# Designing a minibinder around a loop tyrosine

The most distinctive residue of this site is a tyrosine, flanked by a proline and aspartates in a loop beside a helix. It belongs to the target, a four helix bundle protein from Actinokineospora bangkokensis. All structures and binding effects described here were computed, and only experiments could confirm them.

Target sequence: MVFAKTYGGDVLASSSAGAIPGALATAARHRDRFVMAGHIDPYDDTVFNRVQLGVLVEEFEQLGELCDAEQVEALRELIGLARVAMGKVHATLLFSGD

Starting binder, 79 residues: MSEWVKNYIRAELRFFVEHTPEPTMEGLKRLLQEILRRASRGGGRHERAVRFIRRALRQASRFKTAEEFAEYLRRELAQ

Predicted complex (target, then binder):
């Protein structure tokens, strides 16, 4: 699952879209282009702060070019979560691999 | 095994089968070994995924073709 969280651990928004893991697998095949997205570990937690989220959003937009329609919709959902987290000081985006 | 991890493994398997003109047993085993290595880093967090991949690798010799092995994996991931 993916969570936009406050510093205190409150969940602002989340997604469990089934197409997310496939999109992340595609990013991992092109780590030269997707420096942030390509290093999200599907088997562990990956956390992004506000500064990193700016890069991550740009990468998700480009990643859609390599993805099918369901994955593109999942990426739009992830961009939405990232922007929610960017809108609050000290909020983060958590990719939970469990 | 969580549905997240199953979906990631399914996506890796699907990509391998769809983008490898002549998939080999060696290639599919290499994919599984990479998945195993990555899942093992969690200090036991993904023990069910690790056990699944190890079991699959032990079963590989029962299959003559990558297609047969991939179908076995697909069937196991559906459970």
């Amino acid at each position: 699952m993916v969570f936009a969280k406050t510093y205190g651990g409150d969940v602002l928004a989340s997604s469990s879209a089934g197409a997310i893991p496939g999109a992340l697998a595609t990013a991992a095949r092109h780590r030269d282009r997707f420096v942030m997205a390509g290093h999200i570990d599907p088997y562990d937690d990956t956390v992004f702060n506000r500064v990193q989220l700016g890069v991550l959003v740009e990468e998700f937009e480009q990643l859609g070019e390599l993805c099918d329609a369901e994955q593109v919709e999942a990426l739009r959902e992830l961009i939405g979560l990232a922007r929610v987290a960017m809108g609050k000081v000290h909020a983060t985006l958590l990719f939970s691999g469990d | 095994m969580s549905e997240w991890v199953k979906n990631y493994i399914r996506a890796e398997l699907r990509f391998f089968v769809e983008h490898t003109p002549e998939p080999t047993m060696e290639g599919l085993k290499r994919l599984l070994q990479e998945i195993l290595r990555r899942a093992s880093r969690g200090g036991g967090r993904h023990e069910r995924a690790v056990r699944f991949i190890r079991r699959a690798l032990r079963q590989a010799s029962r299959f003559k073709t990558a297609e047969e092995f991939a179908e076995y994996l697909r069937r196991e991931l559906a459970q």

At the start, that tyrosine, target Y43, met binder V5, R38, A39 and H46. Binder helix 1 ran along the target helix from P21 to R29, while binder R41 and R45 paired with the target loop's aspartates. Every edit below was made in the binder, on the best design so far.

## Helix 1 along the target helix

A11->H/F15->Q gave a predicted loss. In helix 1, A11 had grazed target G22 and A25, and F15 had rested against target R29. The variant could not be placed reliably, so crowding by histidine and loss of the ring are only possible explanations.

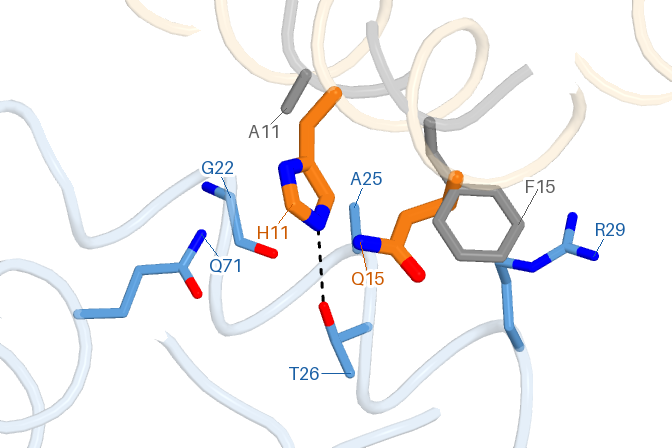
A11->H/F15->Q near target G22, A25 and R29, with old side chains gray, new ones orange and target residues blue. The close-ups each come from a single predicted structure, whose polar contacts are dashed; the description keeps to bonds found in a majority of the models.

E12->Y/F15->D/A39->V was predicted to diminish binding. It replaced a salt bridge partner and a ring at target R29, and enlarged a helix 2 residue touching target Y43. The resulting pose was uncertain, and no single edit could be blamed.

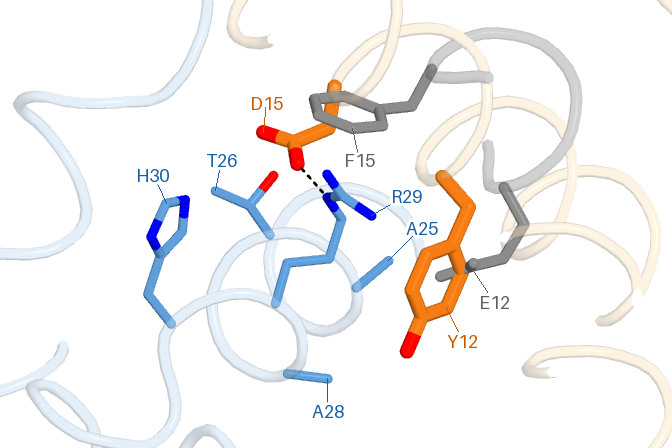
E12->Y/F15->D near target A25, T26 and R29.

E12->V alone also brought a predicted loss, with no dependable pose. Valine cannot form glutamate's salt bridge to target R29 and suits helices less well; either could have mattered.

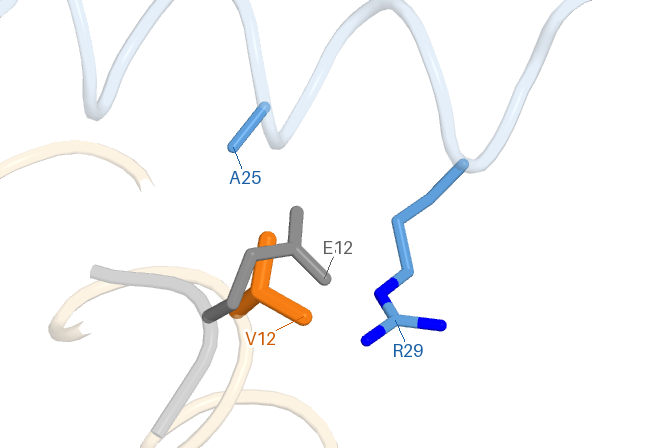
E12->V beside target A25 and R29.

For N7->W/E12->I, the result was a predicted loss. The glutamate was again removed, and a bulky ring replaced the asparagine lying against target P21. The model left the new contacts unresolved.

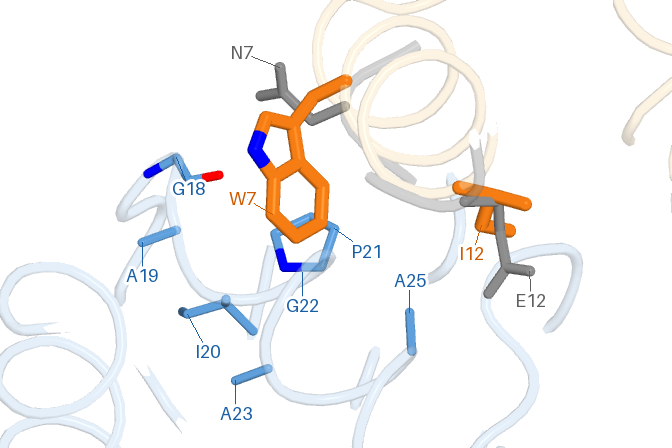
N7->W/E12->I, laid onto the earlier pose, near target G18, P21 and A25.

## Where the target helix meets the tyrosine loop

V5->A/Y8->G was predicted to diminish binding. V5 had touched target Y43, and Y8 had spanned target P21, L24, A25 and P42. No trustworthy pose emerged, but shrinking both probably removed useful nonpolar surface, and glycine tends to loosen helices.

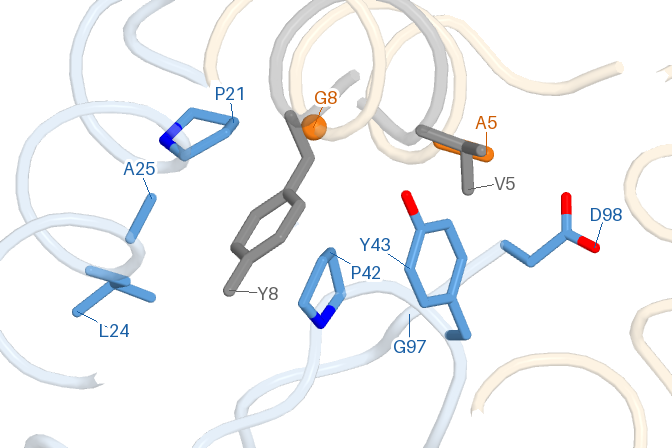
V5->A/Y8->G near target P21, L24, P42 and Y43.

A39->E/H46->Y produced a predicted loss. Both original residues had touched target Y43, and H46, in a binder loop, had also hydrogen bonded to its backbone and met target D98. Larger side chains may have fitted poorly, though the placement was too uncertain to tell.

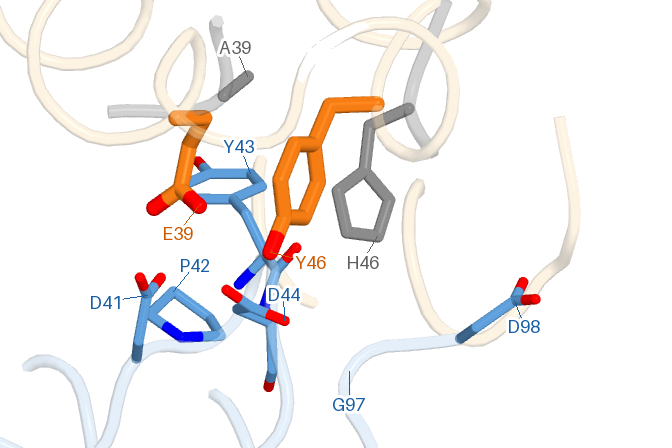
A39->E/H46->Y, laid onto the earlier pose, near target Y43, D44 and D98.

R41->N/R45->I/H46->W was predicted to diminish binding, again without a reliable pose. Besides replacing the histidine, it removed the arginines paired with target D41, D44 and D45, plausibly a poor trade against such an acidic loop.

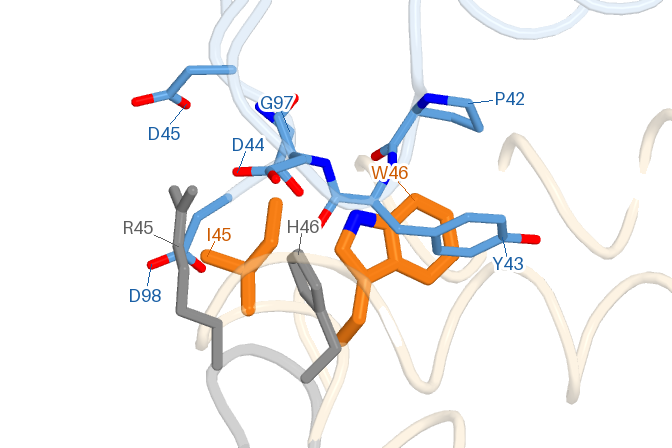
R45->I/H46->W, laid onto the earlier pose, near target Y43, D44 and D45.

I9->N/A39->G led to a predicted loss. I9 had only brushed target Y43, while A39 sat against it. The pose was doubtful, and weakening of the binder's own helices is one possible cause.

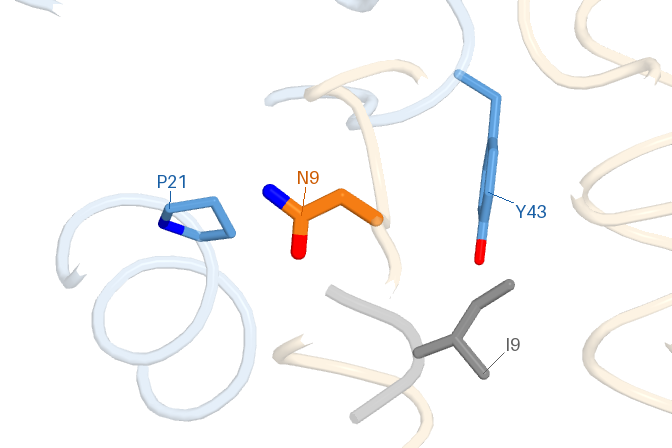
I9->N, laid onto the earlier pose, near target P21 and Y43.

W4->F/I35->N gave a large predicted gain. In helix 1, W4 had reached target M1, V2, I20, P21, L24 and G97 and hydrogen bonded to the target P42 backbone; F4 met just the two prolines. In helix 2, I35 had scarcely reached target Y43, whereas N35 lay against it and formed a hydrogen bond. Binder R38 also gained a salt bridge to target D41.

An amide suits tyrosine's hydroxyl, and the smaller ring may have seated better, but their contributions were not separated. This became the best design so far.

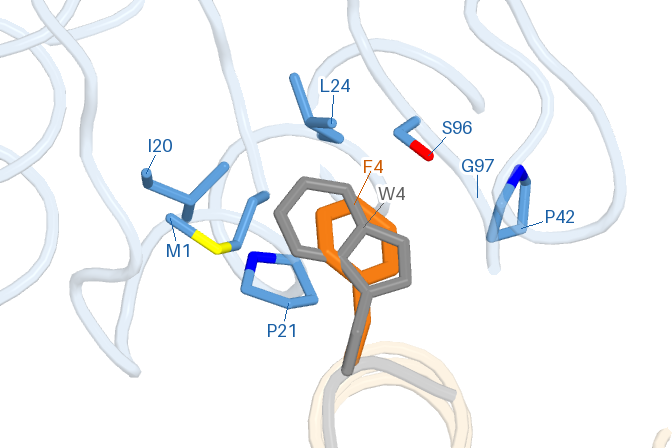
W4->F among target I20, P21, L24 and P42.

Y8->M/I9->W/R45->H caused a large predicted loss. M8 touched target P42 and Y43 but gave up the tyrosine's contacts with target P21 and A25, while W9 still only skimmed target Y43. H45, usually uncharged, lost the arginine's salt bridges to target D44 and D45. Both the ring and the charge may have been missed.

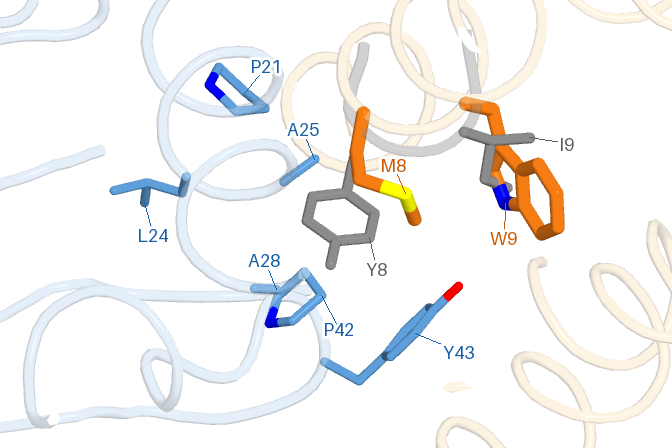
Y8->M/I9->W near target P21, A25, P42 and Y43.

## The two ends of helix 1

H19->L was predicted to diminish binding sharply. The histidine had made no lasting target contact, and the leucine just grazed target R29, while binder F15 gained contact with target A25 and T26. These contacts do not explain the result.

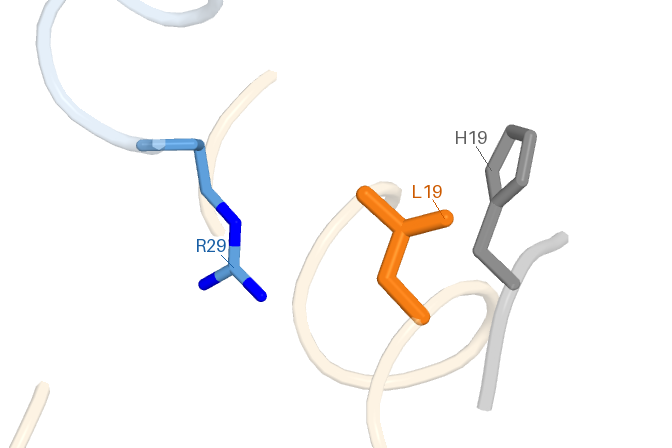
H19->L beside target R29.

F4->W/F15->D/N35->I brought a large predicted loss and no reliable pose. It restored the starting residues at positions 4 and 35, removing the amide that bonded to target Y43, and put an acid in place of the ring at target R29. The reversal alone might account for the drop.

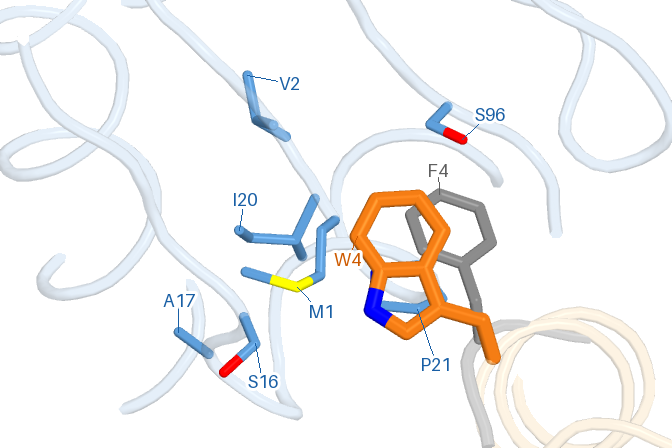
F4->W near target M1, V2, I20 and P21.

F15->W was predicted to boost binding and was carried forward. Both rings lay against target R29, but tryptophan's broader face may accommodate arginine better. Elsewhere, binder E12 regained its salt bridge to target R29, binder Y8 reached target Y43, and binder R38 no longer sat close to the like charge of target R31.

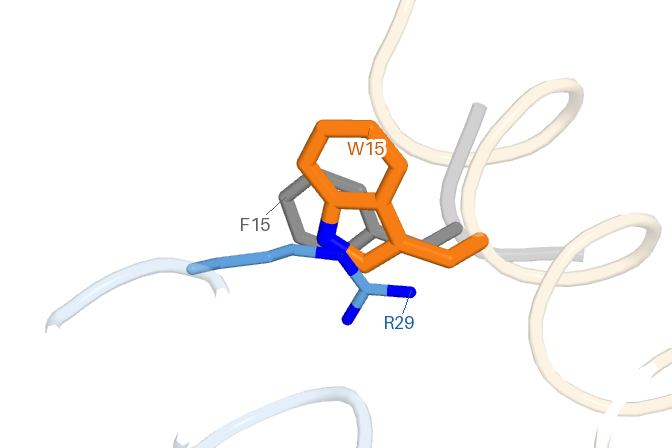
F15->W beside target R29.

## Rings and charges across the interface

Y8->F/R45->Y gave a large predicted loss. F8 kept target A25 and P42 but lost P21 and Y43. Y45 found no stable contact where arginine had formed salt bridges with target D44, D45 and D98. The missing charge is a plausible cause, though it was not isolated.

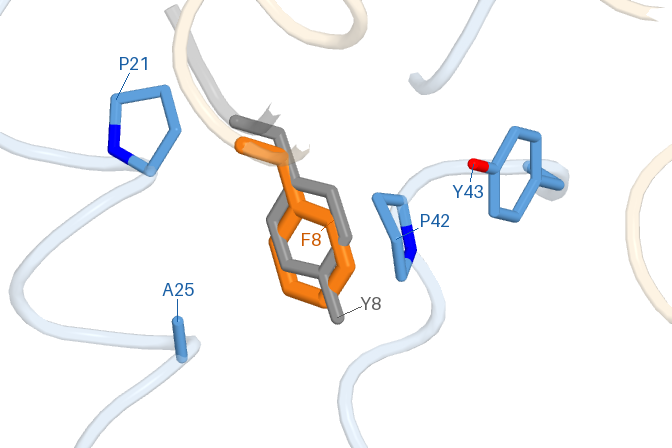
Y8->F near target P21, A25, P42 and Y43.

N7->D/W15->L left predicted binding about unchanged and was not kept. D7 retained target P21 but lost G18, and L15 lay against target A25 and T26 instead of R29. Binder H19 gained a backbone hydrogen bond with target R29, perhaps offsetting the salt bridges lost by binder E12 and R14.

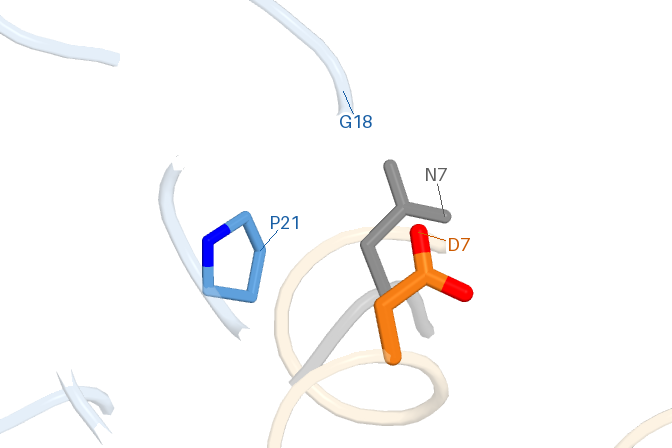
N7->D beside target G18 and P21.

F4->Y/W15->D was predicted to diminish binding. Y4 kept both target prolines but lost target I20. D15 formed a salt bridge with target R29 and a hydrogen bond with target H30, while binder E12 lost its own bridge to that arginine. One ion pair may simply have replaced another, at the cost of a ring.

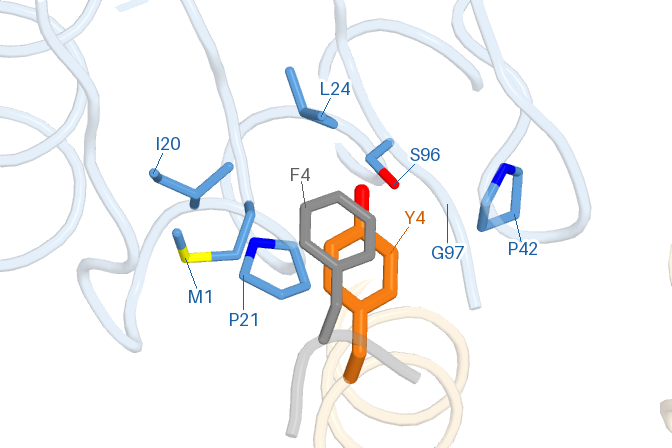
F4->Y among target I20, P21 and P42.

S2->E/N35->Q/R38->F resulted in a large predicted loss. E2, near the binder's amino terminus, placed a negative charge beside target D98. Q35 kept the hydrogen bond to target Y43 without nestling against it, and F38 touched that tyrosine but lost the arginine's contact with target P42 and salt bridge to target D41. Both charge changes probably suited this acidic region poorly.

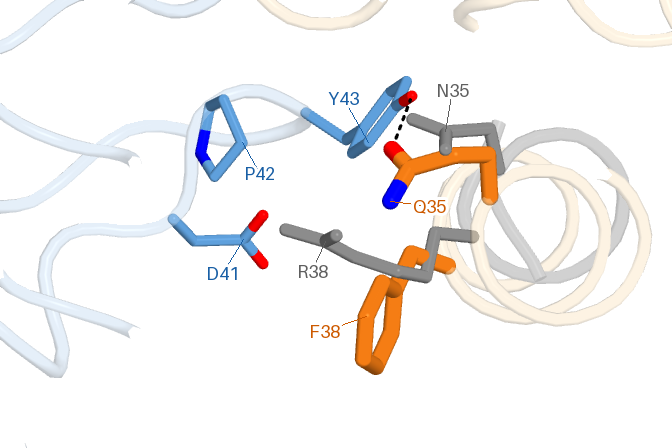
N35->Q/R38->F near target D41, P42 and Y43.

Y8->F/W15->L/H19->L gave a predicted gain and became the best design so far. F8 traded target Y43 for L24 while keeping P21, A25 and P42. L15 extended beyond target R29 to A25 and T26. L19, unlike the histidine, lay against target R29 and bonded to it through the backbone, and binder T20 added another hydrogen bond to that arginine. Binder E12 lost its salt bridge and settled against target A25.

Each of these edits had appeared earlier in a variant that failed to improve. Their effects evidently depended on context; perhaps the smaller residue at position 15 let L19 reach the arginine.

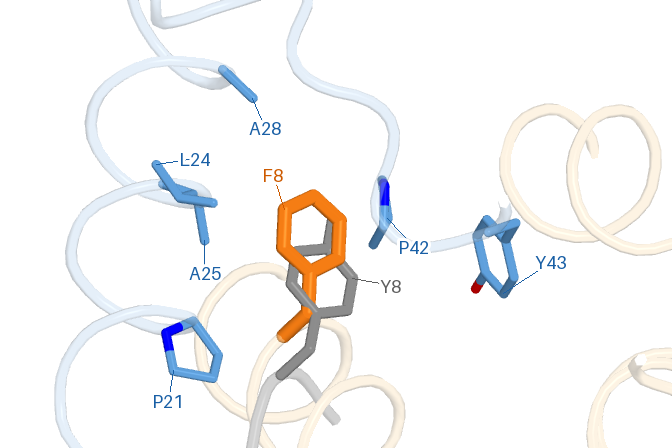
Y8->F among target P21, L24, A25 and P42.

F4->W/L15->D was predicted to diminish binding greatly. W4 added target L24 and G97 and a hydrogen bond to the target P42 backbone. D15 hydrogen bonded to target T26 but gave up leucine's nonpolar contacts with target A25, T26 and R29. Tryptophan's wider reach did not rescue the pair.

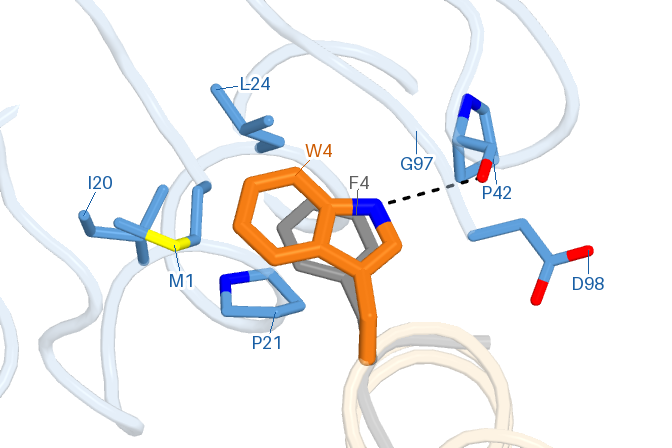
F4->W among target I20, P21, L24, P42 and G97.

## What this target wants from a binder

The best design overall carried W4->F/Y8->F/F15->L/H19->L/I35->N, with a confidently modelled interface and a large predicted gain over the start.

Final binder: MSEFVKNFIRAELRLFVELTPEPTMEGLKRLLQENLRRASRGGGRHERAVRFIRRALRQASRFKTAEEFAEYLRRELAQ

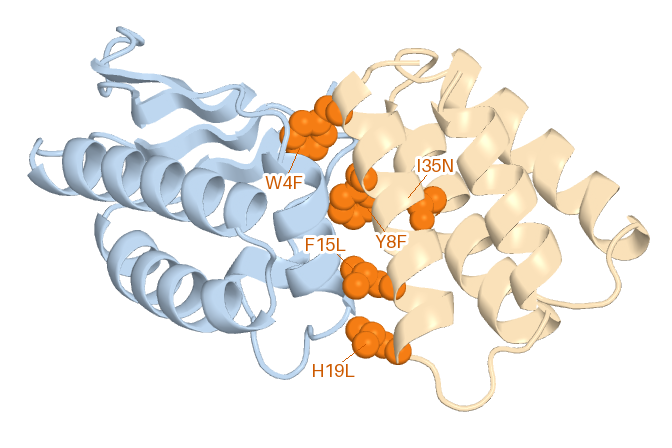
The final complex, with the target pale blue, the binder pale orange and side chains that differ from the start as orange spheres.

The predictions favor a largely nonpolar face on binder helix 1, with phenylalanines at positions 4 and 8 over target P21 and P42. Toward target R29, they favor leucines at 15 and 19 together with F8, or, less strongly, tryptophan at 15 with H19 and Y8. Binder E12 was worth keeping, although its salt bridge came and went.

Around target Y43, they favor binder N35 as a hydrogen bonding partner, compact V5 and A39, and H46 against the target backbone. Binder R38, R41 and R45 supply positive charge beside the acidic loop.

The predictions argue against removing those arginines, adding an acid near target D98, placing aspartate at binder position 15, returning to tryptophan at 4, or introducing L19 alone beside F15. Most of these preferences came from combined edits, so they apply most safely to the combinations tried.